Engineer: This nanobody covers a patch of strands and loops, including the C-terminal tail, on the molybdopterin synthase sulfur carrier subunit from Pseudomonadota.

Target: MNITVRYFASIREAMGTSSESLTTMATTVGALREELMARSEAAANALAHGKAVRMALNQEMCQGDAALKAGDEVAFFPPVTGG

Starting binder: QVQLVESGGGLVQPGGSLRLSCAASGFSIANYEAKAMGWFRQAPGQGLEAVAAIILEYGIKYYADSVKGRFTISRDNSKNTLYLQMNSLRAEDTAVYYCAALFPDEDDPDGSYMYWGQGTLVTVSS

Computed backbone of the complex, before any changes:
């Protein structure tokens, strides 16, 4: 399936891009995160499970078990709360 | 002077709809001076519950599970106003609803603080 991924703030800077389109066999947002980490060292570092990474599906915050469909947009971003 | 003024509350029957407005002044929603804005509610004898929020720069929205699919948060940058559309209202939605805005602390990059509106009462009763 084809999807769009968006990266914000420090994750955007680490990835060197704000968005990308890709073909994936992942069926959930969490599986997509793992696939991205396997594709590049930049993604592996920026999206590592030890980092505070938030996820959204079609501009709504979600957990890793959220299901993907063709044409979906997934976002990865750091927490917005300070302190 | 940051101010948030809520309006649109009232008495409505179960299954009905209301739209709450939060007029912001003293800052601009469009230029991301606030990191996030949202709606909280407090039912009689209960604690404060986060209902919905939006991260202003990213446009990413959060909803409490109890309201997901029924409530929609939105904004109108030209009117400097945040909205909460409440559909399919239930008795358990009865509460005072507060608008809030989250700002970065200029002296602490990990810090933040909130400004709050006065609240608007929503009563859902037959």
């Amino acid at each position: 399936m084809n999807i769009t991924v968006r990266y914000f703030a420090s994750i955007r800077e680490a990835m060197g891009t704000s968005s990308e389109s890709l073909t994936t066999m992942a069926t959930t947002v969490g599986a997509l995160r793992e696939e991205l980490m396997a594709r590049s060292e930049a993604a592996a570092n920026a999206l590592a499970h030890g980092k505070a990474v938030r996820m959204a599906l079609n501009q709504e915050m979600c957990q890793g078990d959220a299901a993907l469909k063709a044409g979906d947009e997934v976002a990865f971003f750091p927490p917005v709360t300070g302190g | 002077q940051v101010q948030l003024v809520e309006s649109g509350g009232g008495l409505v029957q179960p299954g009905g709809s209301l739209r709450l407005s939060c007029a912001a002044s003293g800052f601009s929603i469009a230029n991301y001076e606030a990191k996030a804005m949202g709606w909280f509610r407090q039912a009689p004898g209960q604690g404060l519950e986060a209902v919905a929020a939006i991260i202003l720069e990213y446009g990413i929205k959060y909803y409490a599970d109890s309201v997901k699919g029924r409530f929609t948060i939105s904004r109108d940058n030209s009117k400097n106003t945040l909205y909460l559309q409440m559909n399919s209202l239930r008795a358990e939605d009865t509460a005072v609803y507060y608008c809030a805005a989250l700002f970065p602390d200029e002296d602490d990059p990990d810090g933040s603080y909130m400004y709050w509106g006065q609240g608007t009462l929503v009563t859902v009763s037959s």

Analyst: All structures and outcomes here are computed, with no experimental confirmation. Numbering is sequential, without an antibody scheme. In the binder's CDR2, Ile55, Tyr58 and Ile60 together cover target Phe8, Phe77 and Val80, while binder Lys61 forms backbone hydrogen bonds with target Gln59 and Met61.

Engineer: Does mutating glutamate 33 to lysine, tyrosine 58 to phenylalanine and serine 112 to tyrosine make the binder stickier?

Analyst: No, it is predicted to be less sticky, so the start remains our reference, the best design so far. The variant cannot be placed reliably. Of the original three residues, only Tyr58 makes substantial contact, but this trial cannot single out its hydroxyl.

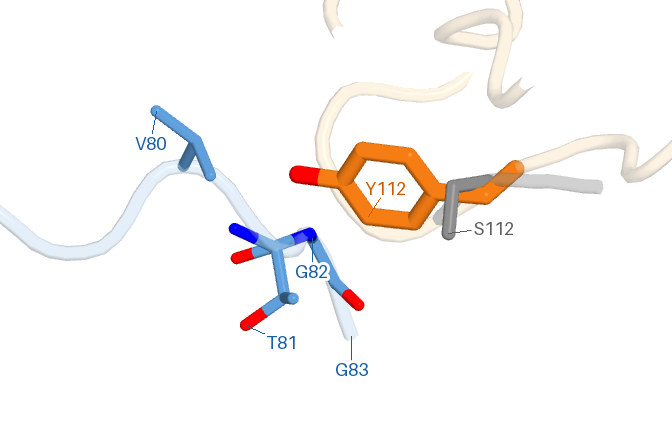
Serine 112 to tyrosine, overlaid on the earlier pose near target Val80 to Gly83, with the old side chain gray, the new orange and the target blue. Throughout, dashed lines are the polar contacts of just the one model drawn; the description keeps to bonds found in a majority of the models.

Engineer: Would ordering glycine 59 to asparagine, proline 104 to threonine and aspartate 107 to phenylalanine give me a better binder?

Analyst: Yes, a better predicted binder, which becomes the reference. Binder position 59 grazes target Gln59 either way, and neither CDR3 position has steady contact before or after, leaving the gain unexplained.

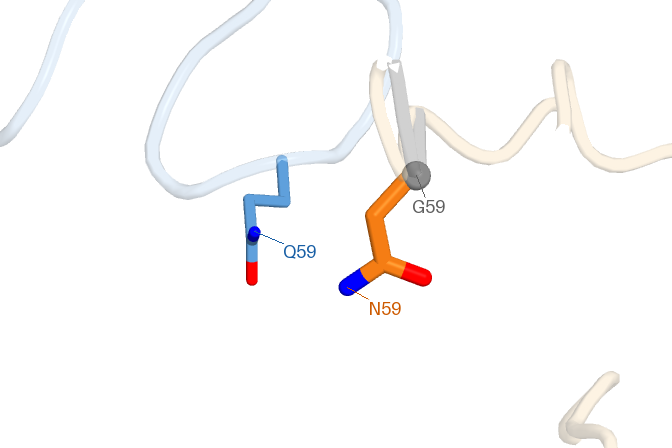
Glycine 59 to asparagine beside target Gln59.

Engineer: Is leucine 102 to phenylalanine favourable or unfavourable for binding?

Analyst: Unfavourable, as modelled. In CDR3, leucine brushes target Val80 and Thr81, whereas phenylalanine presses against both. More contact does not help here, perhaps because the ring crowds the tail.

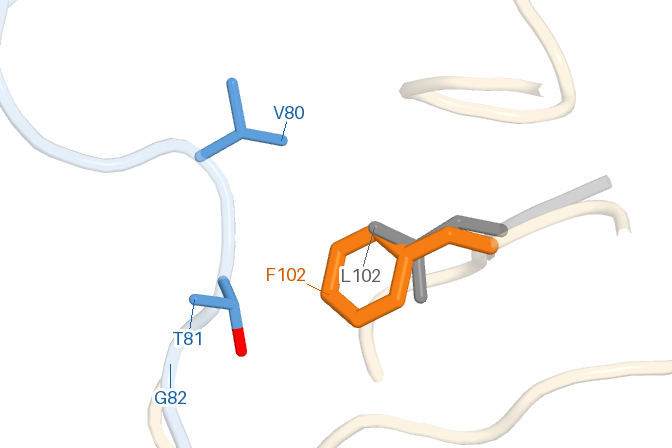
Leucine 102 to phenylalanine near target Val80, Thr81 and Gly82.

Engineer: True or false: glutamate 106 to valine, aspartate 108 to asparagine and methionine 114 to aspartate change binding very little.

Analyst: False; predicted binding improves, and all three carry forward. These CDR3 positions start without steady contacts. Now Val106 skims target Pro79 and Val80, and Asn108 skims target Arg54, while Asp114 stays free. The pose shifts: binder Ile55 trades target Val80 for Thr81, and binder Tyr58 rests against that threonine and hydrogen-bonds to its backbone. The repositioning may explain the gain.

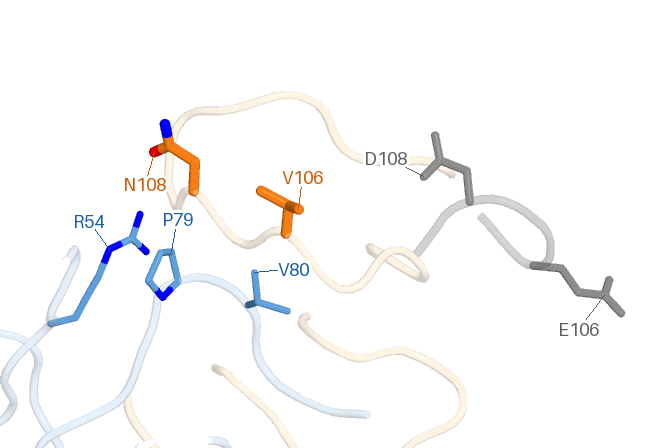
Glutamate 106 to valine and aspartate 108 to asparagine in the new pose, near target Arg54, Pro79 and Val80.

Engineer: If we mutate tyrosine 58 to glutamine, do we lose affinity?

Analyst: Yes, predicted affinity falls sharply. Tyrosine lies against target Phe8, Phe77 and Thr81; glutamine keeps only Phe8 and loses the hydrogen bond. This aromatic patch probably needs a broad ring.

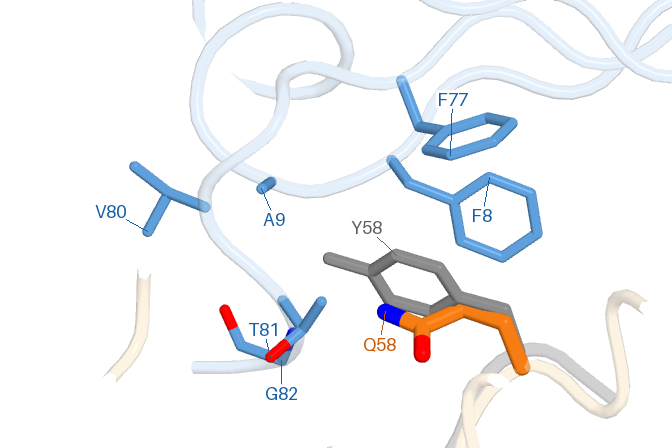
Tyrosine 58 to glutamine near target Phe8, Phe77 and Thr81.

Engineer: Do asparagine 59 to leucine, aspartate 105 to glutamate and phenylalanine 107 to methionine make it stickier?

Analyst: No, far less sticky in the prediction. Position 59 stays marginal, but Glu105 loses aspartate's backbone hydrogen bonds to target Thr81, and Met107 loses one to target Pro79. Binder Ile55 and Tyr58 also leave that threonine, suggesting a looser hold on the tail.

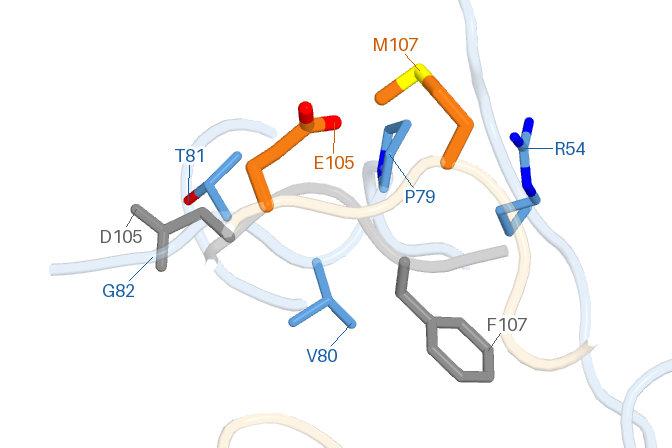
Phenylalanine 107 to methionine and aspartate 105 to glutamate in the new pose, near target Arg54, Pro79 and Thr81.

Engineer: Would isoleucine 55 to arginine give me a better binder?

Analyst: No, a much worse one is expected. Isoleucine sits against target Phe77 and Thr81, while arginine leaves no dependable pose. A long, charged side chain probably suits this largely nonpolar spot poorly.

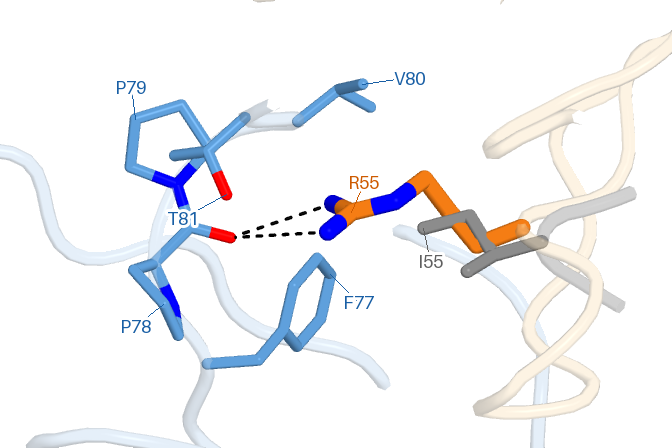
Isoleucine 55 to arginine near target Phe77 to Thr81.

Engineer: State whether isoleucine 60 to asparagine, tyrosine 62 to glutamine and valine 106 to alanine are favourable together.

Analyst: They are predicted to be strongly unfavourable, and the placement becomes uncertain. Tyr62 and Val106 touch only lightly, whereas Ile60 covers target Phe8, Ala56, Gln59 and Phe77. Making it polar is a plausible cause, though not an isolated one.

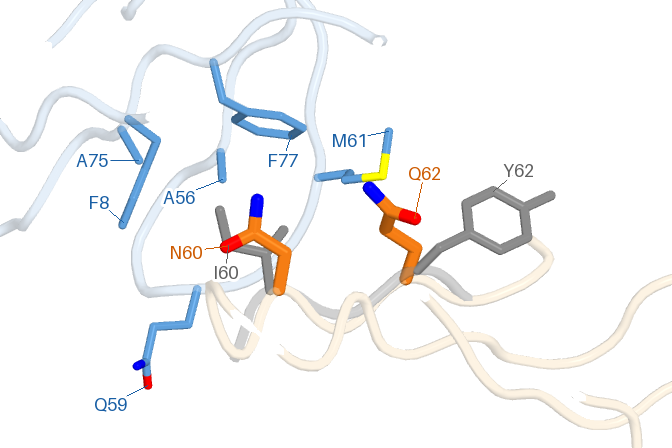
Isoleucine 60 to asparagine and tyrosine 62 to glutamine on the earlier pose, near target Phe8, Met61 and Phe77.

Engineer: True or false: aspartate 105 to glycine makes little difference.

Analyst: False; computed binding improves greatly, making this the reference. Aspartate contacts target Val80 and Thr81, while glycine bonds backbone to backbone with target Gly82, which binder Lys35 now also meets. Binder Ile55 and Tyr58 move from target Thr81 to Val80. Glycine's small size and flexibility may let the tail settle better.

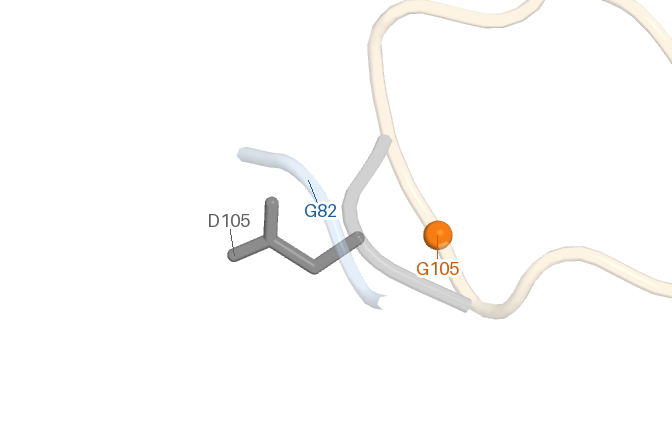
Aspartate 105 to glycine in the new pose, beside target Gly82.

Engineer: With tyrosine 62 to histidine, phenylalanine 103 to asparagine and glycine 105 to arginine, do we lose affinity?

Analyst: Yes, modelled affinity drops steeply. His62 engages target Met61 more closely, Asn103 gains a backbone bond to target Gly83, and Arg105 keeps glycine's bond. However, binder Thr104 and Pro109 lose target Gly83 and Met61, respectively. These mixed changes do not clearly explain the drop.

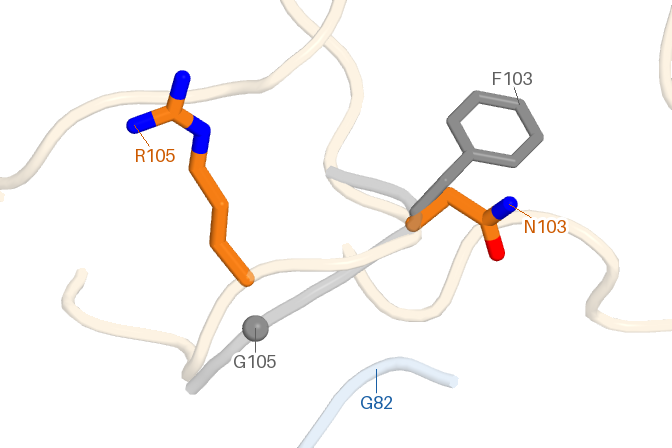
Glycine 105 to arginine and phenylalanine 103 to asparagine near target Gly82.

Engineer: Is it stickier with lysine 61 to asparagine, phenylalanine 103 to asparagine and phenylalanine 107 to leucine?

Analyst: No, it is predicted to be much less sticky. Asn61 preserves the backbone pairing, but Asn103 loses its light touch on the tail. Leu107 only grazes target Val80, where phenylalanine both packs and forms a backbone bond, and binder Tyr58 loses that valine too. Weaker tail contact is a likely cause.

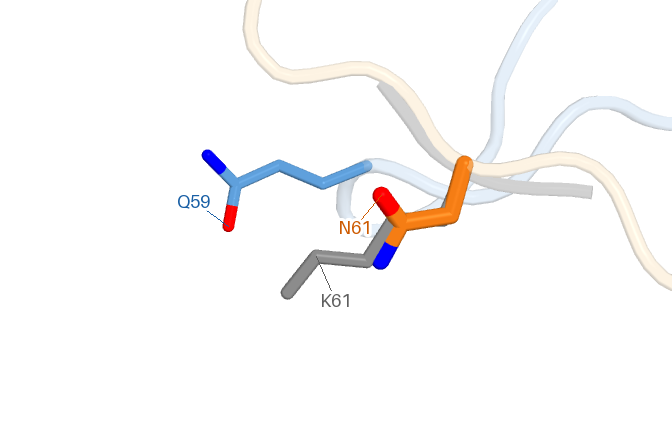
Lysine 61 to asparagine beside target Gln59.

Engineer: Would ordering threonine 104 to leucine, glycine 105 to lysine and valine 106 to threonine improve on the reference?

Analyst: No, the prediction is far worse. Thr106 retains contact with target Thr81, but position 104 leaves target Gly83 and takes over the backbone bond to target Gly82 from position 105. The bulkier residues may shift the loop along the tail.

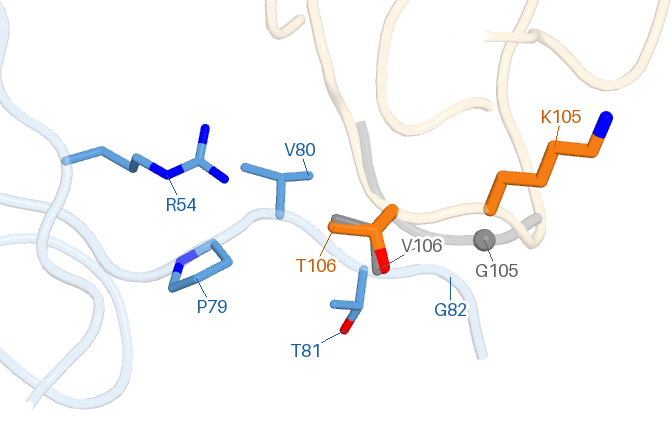
Valine 106 to threonine and glycine 105 to lysine near target Val80, Thr81 and Gly82.

Engineer: Are threonine 104 to proline, phenylalanine 107 to aspartate and asparagine 108 to aspartate favourable or unfavourable?

Analyst: Very unfavourable, as computed. Pro104 loses target Gly83, Asp107 loses target Val80, and Asp108 drifts from target Arg54 toward Gly82. Binder Gly105 also loses its backbone bond, so CDR3's pairing with the tail appears to unravel.

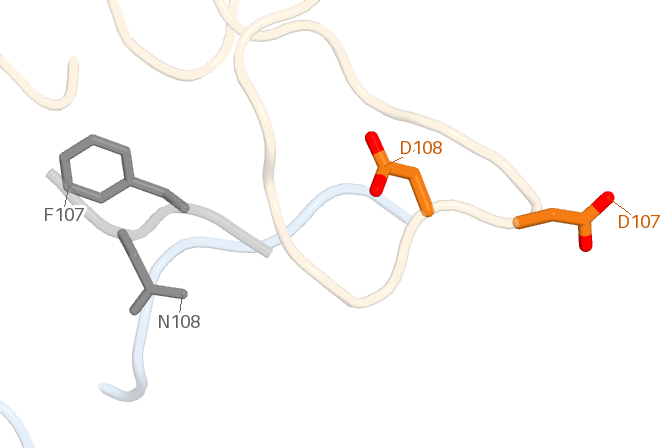
Phenylalanine 107 to aspartate and asparagine 108 to aspartate, with the old binder overlaid on the new pose.

Engineer: True or false: glycine 105 to aspartate, valine 106 to glutamate and serine 112 to glutamate hardly change binding.

Analyst: False; predicted binding deteriorates badly. Asp105 bonds to target Thr81 again, and binder Ile55 and Tyr58 return there from target Val80. Glu106 loses valine's contact with that threonine, and position 112 stays free. This resembles the earlier arrangement, supporting the case for glycine.

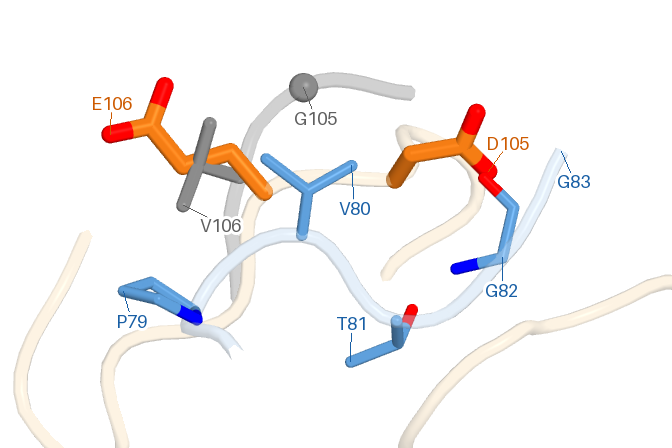
Glycine 105 to aspartate and valine 106 to glutamate in the new pose, near target Pro79 to Gly83.

Engineer: Do tyrosine 58 to valine, asparagine 108 to glutamate and proline 109 to tryptophan cost affinity?

Analyst: Yes, expected affinity falls heavily, and no trustworthy pose emerges. In the reference, Tyr58 covers target Phe8, Phe77 and Val80, Asn108 brushes target Arg54, and Pro109 meets target Met61. Losing either the tyrosine ring or proline's rigidity could matter.

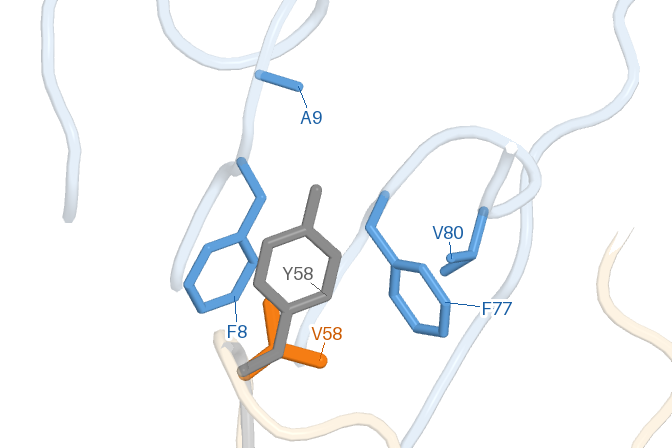
Tyrosine 58 to valine near target Phe8, Phe77 and Val80.

Engineer: Do tyrosine 58 to arginine, isoleucine 60 to methionine and valine 106 to tryptophan make it stickier?

Analyst: No, far less sticky as modelled, with the placement unresolved. Charge beside target Phe8, a different shape against target Phe77 and bulk beside target Thr81 could each contribute.

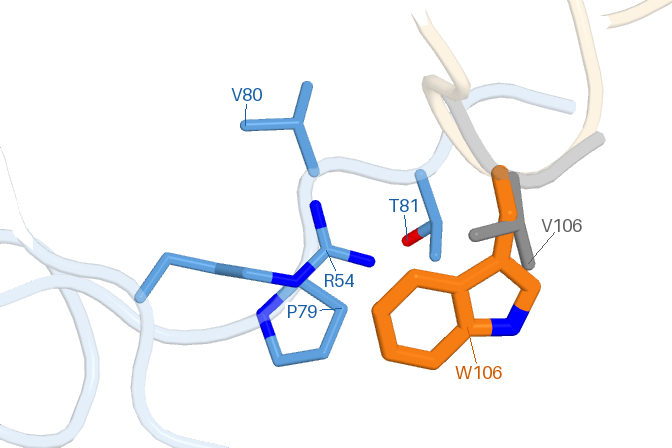
Valine 106 to tryptophan on the earlier pose, near target Arg54 and Pro79 to Thr81.

Engineer: Would isoleucine 55 to glutamine, asparagine 59 to tyrosine and phenylalanine 107 to asparagine give me a better binder?

Analyst: No, a far worse one is predicted, without a reliable pose. Asn59 is peripheral, but Ile55 and Phe107 both lie against target Val80, and polar amides probably replace that hydrophobic cover poorly.

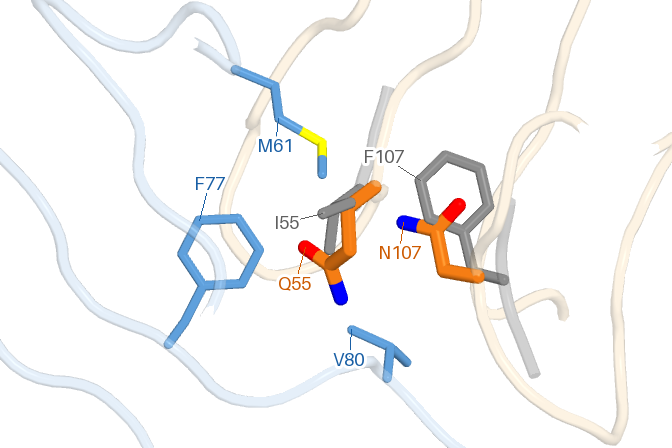
Isoleucine 55 to glutamine and phenylalanine 107 to asparagine near target Met61, Phe77 and Val80.

Engineer: Which design is best overall?

Analyst: The reference carrying Asn59, Thr104, Gly105, Val106, Phe107, Asn108 and Asp114. It is predicted to bind far better than the start, with a confidently modelled interface.

Final binder: QVQLVESGGGLVQPGGSLRLSCAASGFSIANYEAKAMGWFRQAPGQGLEAVAAIILEYNIKYYADSVKGRFTISRDNSKNTLYLQMNSLRAEDTAVYYCAALFTGVFNPDGSYDYWGQGTLVTVSS

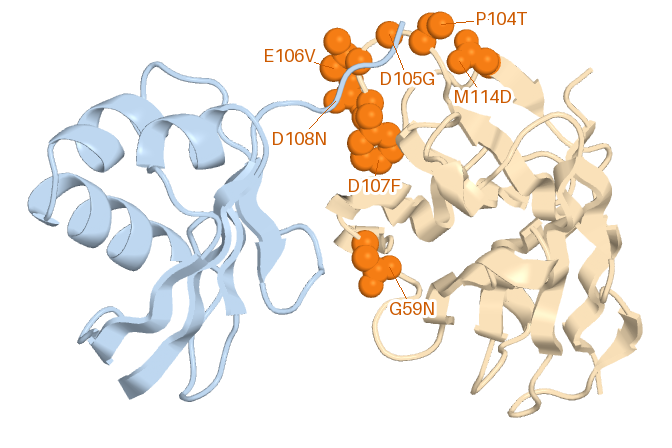
The final complex, with the target pale blue, the binder pale orange and mutated side chains as orange spheres.

Engineer: What does this target want from a binder?

Analyst: The predictions favour hydrophobic cover over target Phe8, Phe77 and Val80, supplied by binder Ile55, Ile60 and the aromatic Tyr58. Alongside, binder position 61 pairs its backbone with target Gln59 and Met61.

They also favour a CDR3 that follows the target's tail, with glycine at 105 best supported. Threonine at 104, valine at 106 and phenylalanine at 107 complete that fit, though their evidence comes only from combined mutations. They disfavour charged or strongly polar replacements in the CDR2 patch, phenylalanine at 102 and side chains at 105.